The surface this binder covers on Deinococcus carbon monoxide dehydrogenase combines a largely helical stretch, rich in leucine and alanine and dotted with arginines, with neighboring strands that present a valine, a tryptophan and a histidine. The binder, a 94-residue minibinder, meets it mainly through its first and third helices. The structures here are modeled, and every effect on binding is a prediction rather than a measurement.

Target sequence: MTRLHLQGQETLPGAPALLTALLSDPEALARCVPGVRRTEELGPQQAKLWVNVVWQGREAVIPLELQVTGHDPPALRLSGQGLGHRATLGFSVRLGNSDGPHTHCEWKAEGQVTGPATLLSRRAIQAGAEQLIRRTIRNLRSELEQRAGLLA

Starting binder: SISFEMWVFYFLAASLLALFFLRRIRRGGGESPEEVIEEFTERAAEALEEAIEEMREEGASEEDAEELRELWSEFAENMKKEIRREFRERERRQ

Co-folded model of the target and the binder:
């Protein structure tokens, strides 16, 4: 079993209320995951998503679940299993002061992975997870820009 | 830095190699640990070279390629240790 601890800071477009609304909408969040092919709402705090990964002309679809686990502070959990692996990744986000049309955010992620990939170094698993989070944040930023623009 | 798509490739390649060889050992065959390690080493080297070539086609730096080599080497050493461990466990059960 490999345990992960990651954290970061971001300045995102939108007021804190807009960010809280998006972070409380599991299907909207699921659509921000890189490679997502399809989402399905399972409930007000739960969504299922299918992520397409491509390797050397082969395609695999990995089912994941996203659950909103808290609102103050916003918190969520992404989980899945397949190919002999089980993984969970929990996130929490602290929303700071607005600075004009933007909000400062501090996030923390904690997770665990079991299965064959645990033969990789912790550094490699953390670097990969960090890239997943950065790509998700990039997609989230684009969504926030669209929603904030509608209010202008 | 190494792209998200290359991290996905790295993770999938490592997972599939590990599943393939560990399951093969558990099912039992006449192969020695040394024979399995030799084949694993050859296939791991092929996977790395394909990854490096793809990185270069995408314009990745030689620094990123070297980082991938280092991480892949760590995986390969861990996998060789695990192969030997699996053979010892199989023999204890017999």
């Amino acid at each position: 079993m490999t345990r992960l601890h990651l954290q970061g800071q971001e300045t995102l477009p939108g007021a804190p209320a807009l960010l809280t609304a998006l972070l409380s909408d599991p299907e909207a969040l699921a659509r921000c995951v890189p490679g997502v092919r399809r989402t399905e709402e399972l409930g007000p705090q739960q969504a299922k998503l299918w992520v397409n990964v491509v390797w050397q002309g082969r395609e695999a679809v990995i089912p994941l679940e996203l659950q909103v686990t808290g609102h103050d502070p916003p918190a969520l959990r992404l989980s899945g299993q397949g190919l002999g692996h089980r993984a969970t990744l929990g996130f929490s986000v602290r929303l700071g002061n607005s600075d004009g049309p933007h909000t400062h955010c501090e996030w923390k992620a904690e997770g665990q992975v079991t299965g064959p990939a645990t033969l990789l170094s912790r550094r490699a698993i953390q670097a990969g997870a960090e890239q997943l989070i950065r790509r998700t944040i990039r997609n989230l930023r684009s969504e926030l820009e669209q929603r904030a623009g509608l209010l202008a | 830095s190494i792209s998200f798509e290359m991290w996905v490739f790295y993770f999938l390649a490592a997972s599939l190699l590990a599943l393939f060889f560990l399951r093969r050992i558990r099912r039992g065959g006449g192969e020695s640990p040394e024979e399995v390690i030799e084949e694993f080493t050859e296939r791991a080297a092929e996977a790395l070279e394909e990854a490096i070539e793809e990185m270069r086609e995408e314009g990745a730096s030689e620094e990123d390629a070297e980082e991938l080599r280092e991480l892949w080497s760590e995986f390969a050493e861990n996998m060789k240790k695990e192969i030997r461990r699996e053979f010892r466990e199989r023999e204890r059960r017999q």

At the outset, the binder's first helix lays a series of mostly nonpolar side chains across the target, from P34 and L132 at one end to L83 and P116 at the other. Its third helix runs along target residues L119 to A124. Each step mutates the best design so far, called the current lead.

## Step 1: Position 13

The mutation is A to T at position 13, a first-helix site with no stable target contact. If the binder takes this mutation, its complex is predicted to form more readily. The threonine makes no consistent contact either, so the contacts leave the gain unexplained. This variant becomes the current lead.

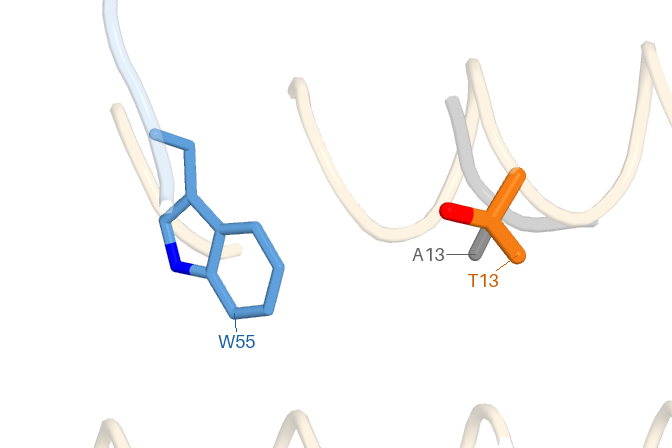
A to T at position 13, with the old side chain in gray, the new one in orange and target W55 in blue. The close-ups each come from a single predicted structure, whose polar contacts are dashed; the text follows the consensus of the predictions, so the two can differ.

## Step 2: Positions 19 and 50

This step pairs L to K at position 19 with E to L at position 50. Binder L19 rests against target L83 and P116, while E50, in the second helix, has a backbone hydrogen bond with target Q56. With both mutations in place, predicted binding is far weaker than for the current lead. Neither new residue holds a contact. Placing a charge at a nonpolar patch is a plausible cause, though position 50 may contribute.

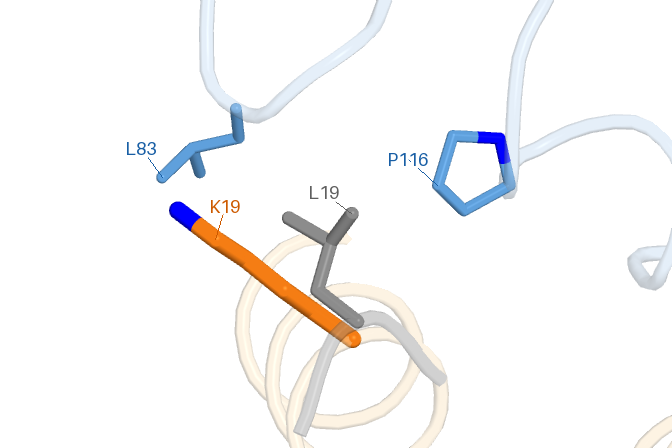
L to K at position 19, with target L83 and P116.

## Step 3: Position 4

F to Y at position 4 adds a hydroxyl to a first-helix ring lying against target P34, L132 and R135. Compared with the current lead, the computed outcome is flat for binding. Tyrosine keeps P34 and L132 and trades R135 for Q131, suggesting that either ring serves. The lead retains phenylalanine.

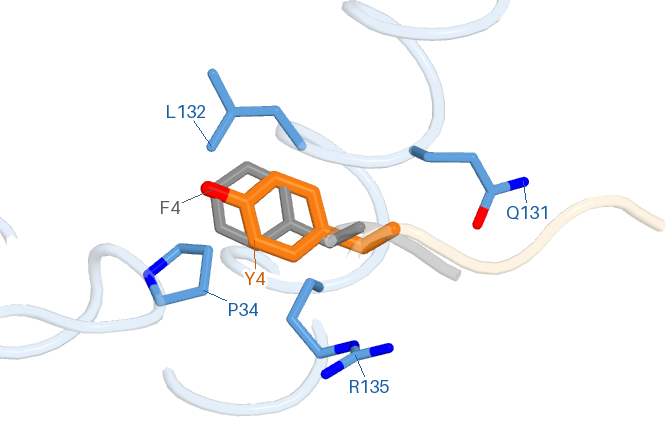
F to Y at position 4, with target P34, Q131, L132 and R135.

## Step 4: Positions 1 and 4

S to T at position 1 alters a loop residue hydrogen-bonded to target Q131, and F to Q at position 4 replaces the ring on target P34, L132 and R135. The predicted effect is unfavorable for binding. Both new residues only graze the target, and binder E5 loses its salt bridge to target R135, although binder W7 gains a hydrogen bond to Q131. Lost aromatic packing probably matters, but neither mutation is tested alone.

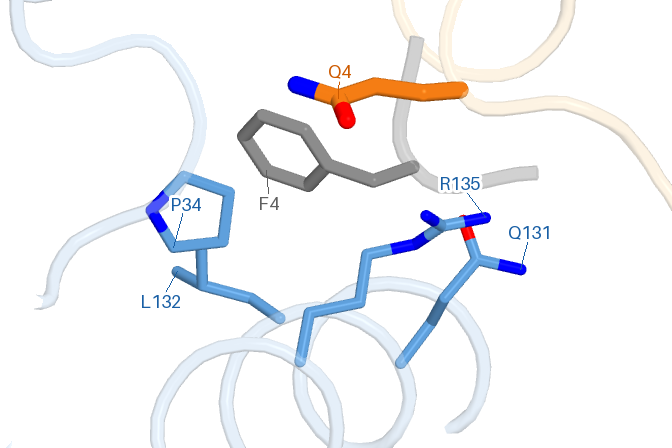
F to Q at position 4, with target P34, Q131, L132 and R135.

## Step 5: Position 9

F to E at position 9 replaces a first-helix ring that leans on target W55. According to the prediction, this variant binds about as well as the current lead, which stays. Glutamate only brushes target W55 and Q56, so the ring's packing appears dispensable.

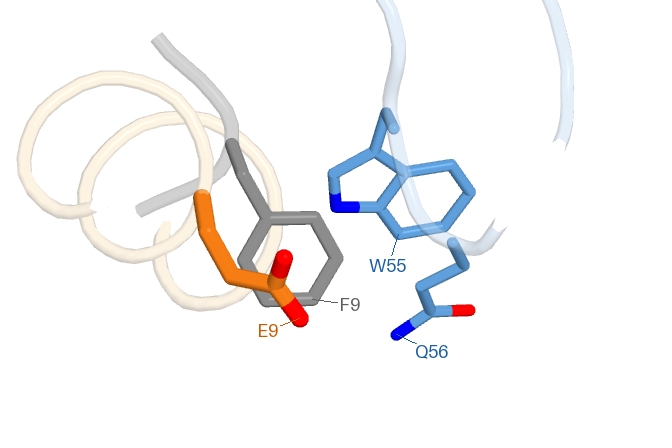
F to E at position 9, with target W55 and Q56.

## Step 6: Positions 10 and 50

Y to L at position 10 comes with E to R at position 50. The tyrosine covers target L120 and A124, and the glutamate has its backbone hydrogen bond with target Q56. If the binder undergoes both mutations, the complex is expected to form more readily, and both carry forward.

Binder L10 has no lasting contact, and R50 scarcely reaches Q56. Binder L12 now packs against target W55 and binder T13 hydrogen-bonds to it, but those contacts also appear in steps 2 through 5, none of which improves the design. The contacts therefore do not explain this gain.

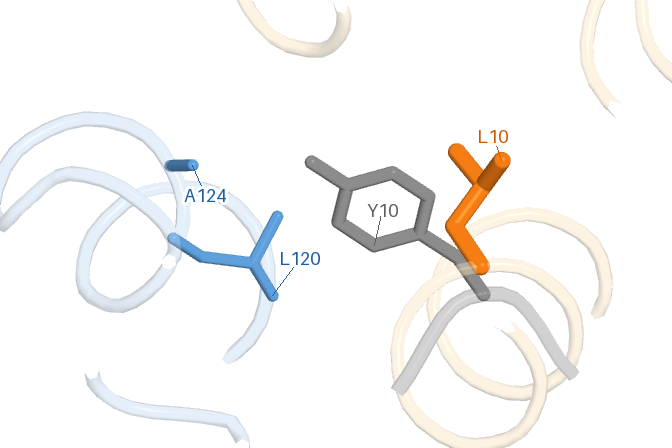
Y to L at position 10, with target L120 and A124.

## Step 7: Position 12

L to H at position 12 changes a first-helix leucine now sitting against target W55. With histidine in place, modeled binding is weaker than for the current lead. Histidine only skims target L83, and binder T13 and L16 also lose W55, although binder E54 picks it up. The more polar side chain seems to unsettle a cluster of contacts around the tryptophan.

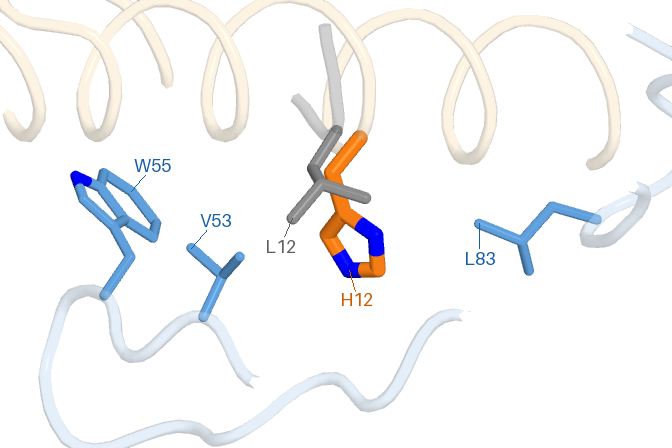
L to H at position 12, with target V53, W55 and L83.

## Step 8: Positions 78 and 79

The third helix receives N to R at position 78 and M to F at position 79. The asparagine lies against target L119 and hydrogen-bonds to its backbone, while the methionine just grazes it. Against the current lead, the computed outcome is negative for binding. Both new residues contact L119, but the hydrogen bond moves to the backbone of target L120, and binder L71 and E74 lose packing against target R123 and S121, respectively. The bulkier pair may shift how the helix sits.

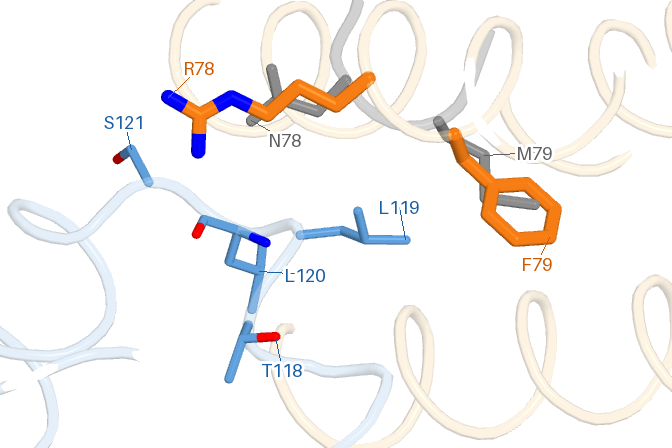
N to R at position 78 and M to F at position 79, with target T118, L119, L120 and S121.

## Step 9: Positions 9 and 70

F to L at position 9 replaces a ring now touching target W55 and Q56, and E to D at position 70 shortens a third-helix side chain salt-bridged to target R123. The predicted effect is neutral for binding, and neither mutation is kept. Leucine and aspartate make only glancing contact with W55 and R123, respectively, suggesting that neither original interaction is essential.

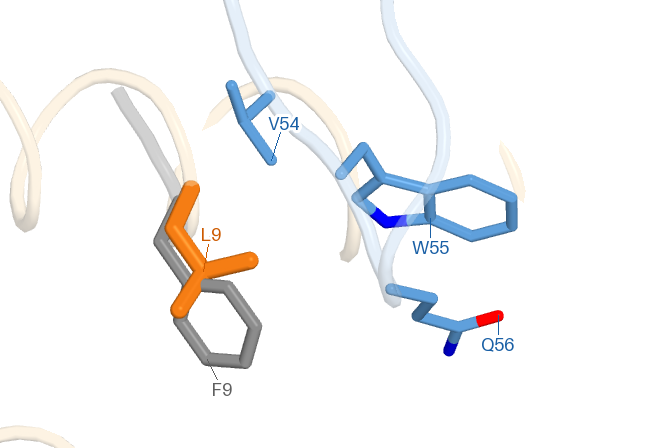
F to L at position 9, with target V54, W55 and Q56.

## Step 10: Positions 50 and 75

R to I at position 50 accompanies F to M at position 75. The arginine brushes target Q56, and the third-helix phenylalanine presses against target L119 and L120. According to the prediction, this variant binds far worse than the current lead. Isoleucine makes no regular contact, while methionine still reaches both leucines and binder M79 gains L119. A flexible chain may fill this site less well than a broad, rigid ring, though position 50 could share the blame.

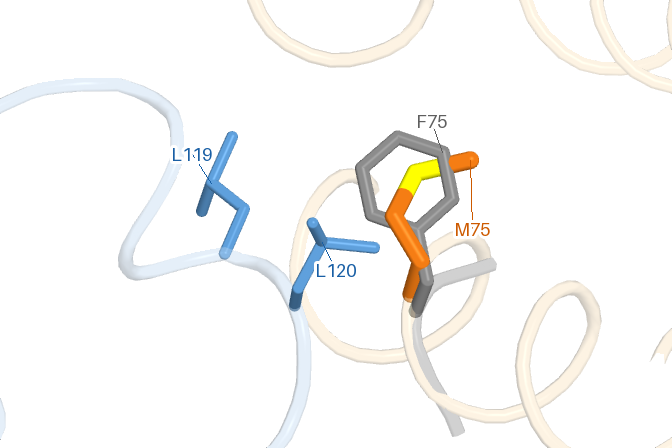
F to M at position 75, with target L119 and L120.

## Step 11: Positions 16 and 18

The first helix receives L to Y at position 16 and A to V at position 18, where the old residues contact target W55 and P116, respectively. If the binder takes both mutations, its complex is predicted to form more readily. Tyrosine stays against W55, and valine keeps P116 while also reaching target L119. Ring-to-ring packing, wider nonpolar coverage or both could account for the gain. The pair joins the current lead.

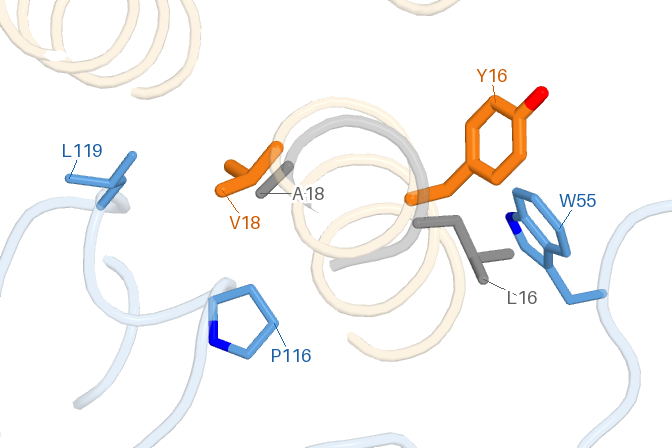
L to Y at position 16 and A to V at position 18, with target W55, P116 and L119.

## Step 12: Positions 2 and 6

I to L at position 2 changes a loop residue that skims target Q131, and M to Q at position 6 changes a first-helix residue with no stable contact. With these in place, binding is expected to be weaker than for the current lead. Leucine still skims Q131, glutamine meets target W55, and binder F11 gains target G128. These contacts do not account for the loss: touching more of the target need not help.

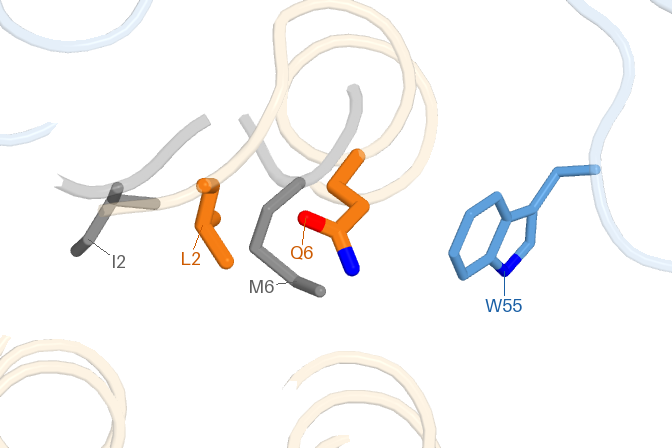
I to L at position 2 and M to Q at position 6, with target W55.

## Step 13: Positions 4 and 82

F to Y at position 4 returns alongside E to H at position 82. The phenylalanine now contacts target P34, Q131 and L132, and the third-helix glutamate lies against target L119. The computed outcome is flat for binding, leaving the current lead unchanged. Both replacements keep the same partners, so position 82 apparently does not need a negative charge.

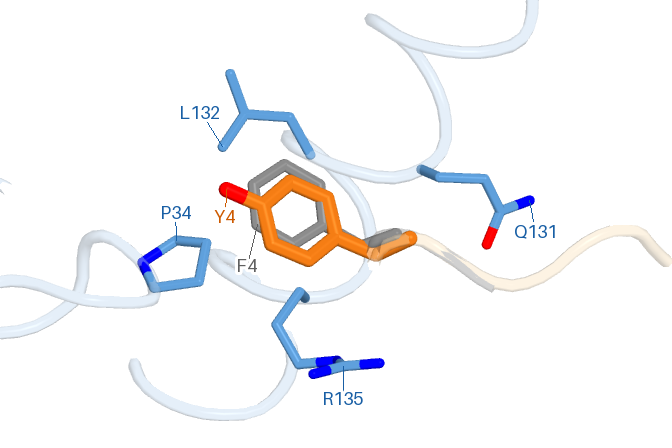
F to Y at position 4, with target P34, Q131, L132 and R135.

## Step 14: Position 19

L to I at position 19 moves the branch point of a side chain resting on target P116. The predicted effect is neutral for binding, and leucine stays. Isoleucine keeps the P116 contact that lysine loses in step 2, suggesting that nonpolar character matters more here than exact shape.

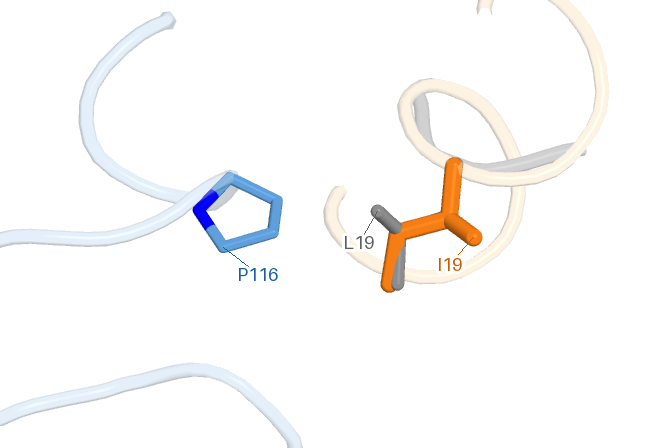
L to I at position 19, with target P116.

## Step 15: Positions 4 and 15

F to Y at position 4 is now paired with S to T at position 15. The ring touches target P34, Q131 and L132, while the serine hydrogen-bonds to target H85 and contacts target P116. According to the prediction, this variant binds much like the current lead, which is retained. All those contacts persist, and threonine adds packing against H85. Preserving both the ring and the hydroxyl probably explains the tolerance.

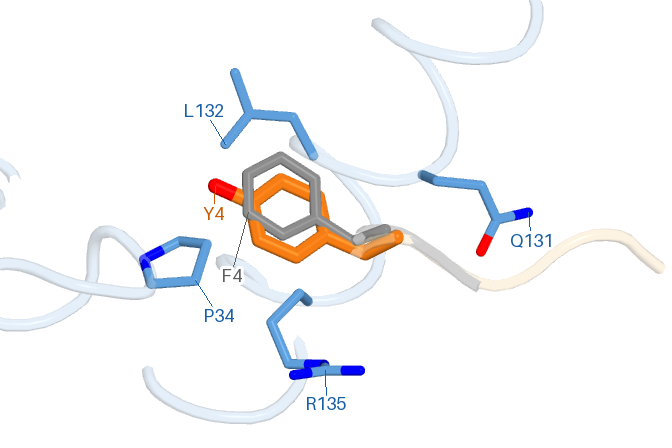
F to Y at position 4, with target P34, Q131, L132 and R135.

## Step 16: Positions 4 and 7

F to W at position 4 enlarges the ring on target P34, Q131 and L132, while W to L at position 7 shrinks the side chain spanning target A124, A127, G128 and Q131. With both in place, predicted binding is far weaker than for the current lead. Binder W4 gains target G128 and R135 but leaves P34, and binder L7 misses A124. Binder S15 and W72 also lose target P116 and L120, respectively. Small alanines and a glycine likely leave room that a broad ring at position 7 fills well, although extra bulk at position 4 could also be responsible.

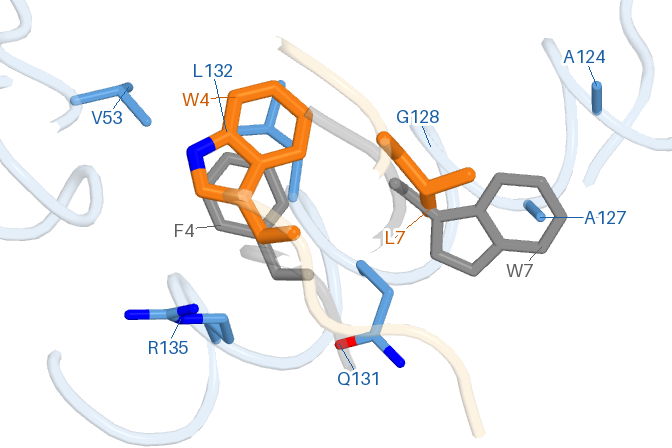
F to W at position 4 and W to L at position 7, with target V53, A124, A127, G128, Q131, L132 and R135.

## Step 17: Position 75

F to R at position 75 replaces the ring against target L119 and L120. Compared with the current lead, the computed outcome is strongly negative for binding. The model cannot place this variant reliably, so no new contacts can be read. Arginine presumably suits the two leucines poorly, since burying a charge without a partner is costly.

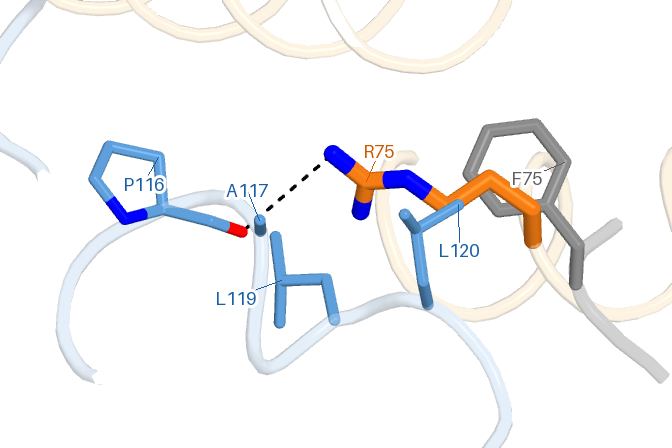
F to R at position 75, with target P116, A117, L119 and L120.

## What this target wants

The best design is the lead from step 11, predicted to bind far better than the start. It carries Y to L at position 10, A to T at position 13, L to Y at position 16, A to V at position 18 and E to R at position 50.

Final binder: SISFEMWVFLFLTASYLVLFFLRRIRRGGGESPEEVIEEFTERAAEALERAIEEMREEGASEEDAEELRELWSEFAENMKKEIRREFRERERRQ

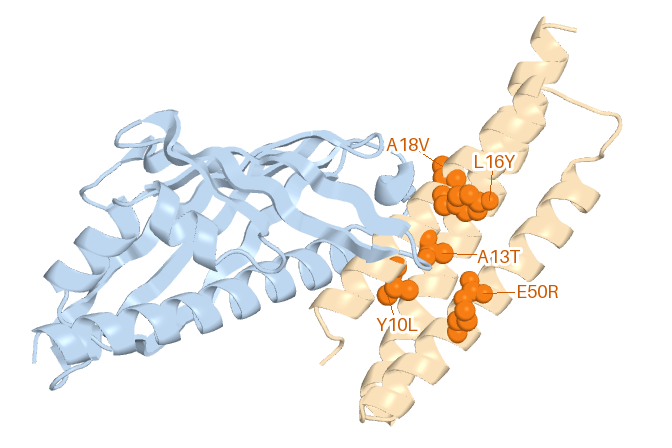
The whole final complex, with the target in pale blue, the binder in pale orange and side chains that differ from the start as orange spheres.

On the binder's first helix, the predictions favor phenylalanine or tyrosine at position 4 and tryptophan at 7 over the target's helical stretch. Around target W55, they favor leucine at 12 and threonine at 13. Tyrosine at 16 and valine at 18 are favored as a pair. Position 15 accepts either serine or threonine facing target H85, and position 19 either leucine or isoleucine against target P116.

On the third helix, the predictions favor phenylalanine at 75 against target L119 and L120, with asparagine at 78 and methionine at 79 left in place. Binder positions 9, 70 and 82 tolerate the substitutions tried. Single mutations argue against histidine at 12 and, most strongly, arginine at 75. Paired mutations, with less certainty about the cause, argue against lysine at 19, glutamine or tryptophan at 4, smaller side chains at 7 or 75, and added bulk at 78 and 79.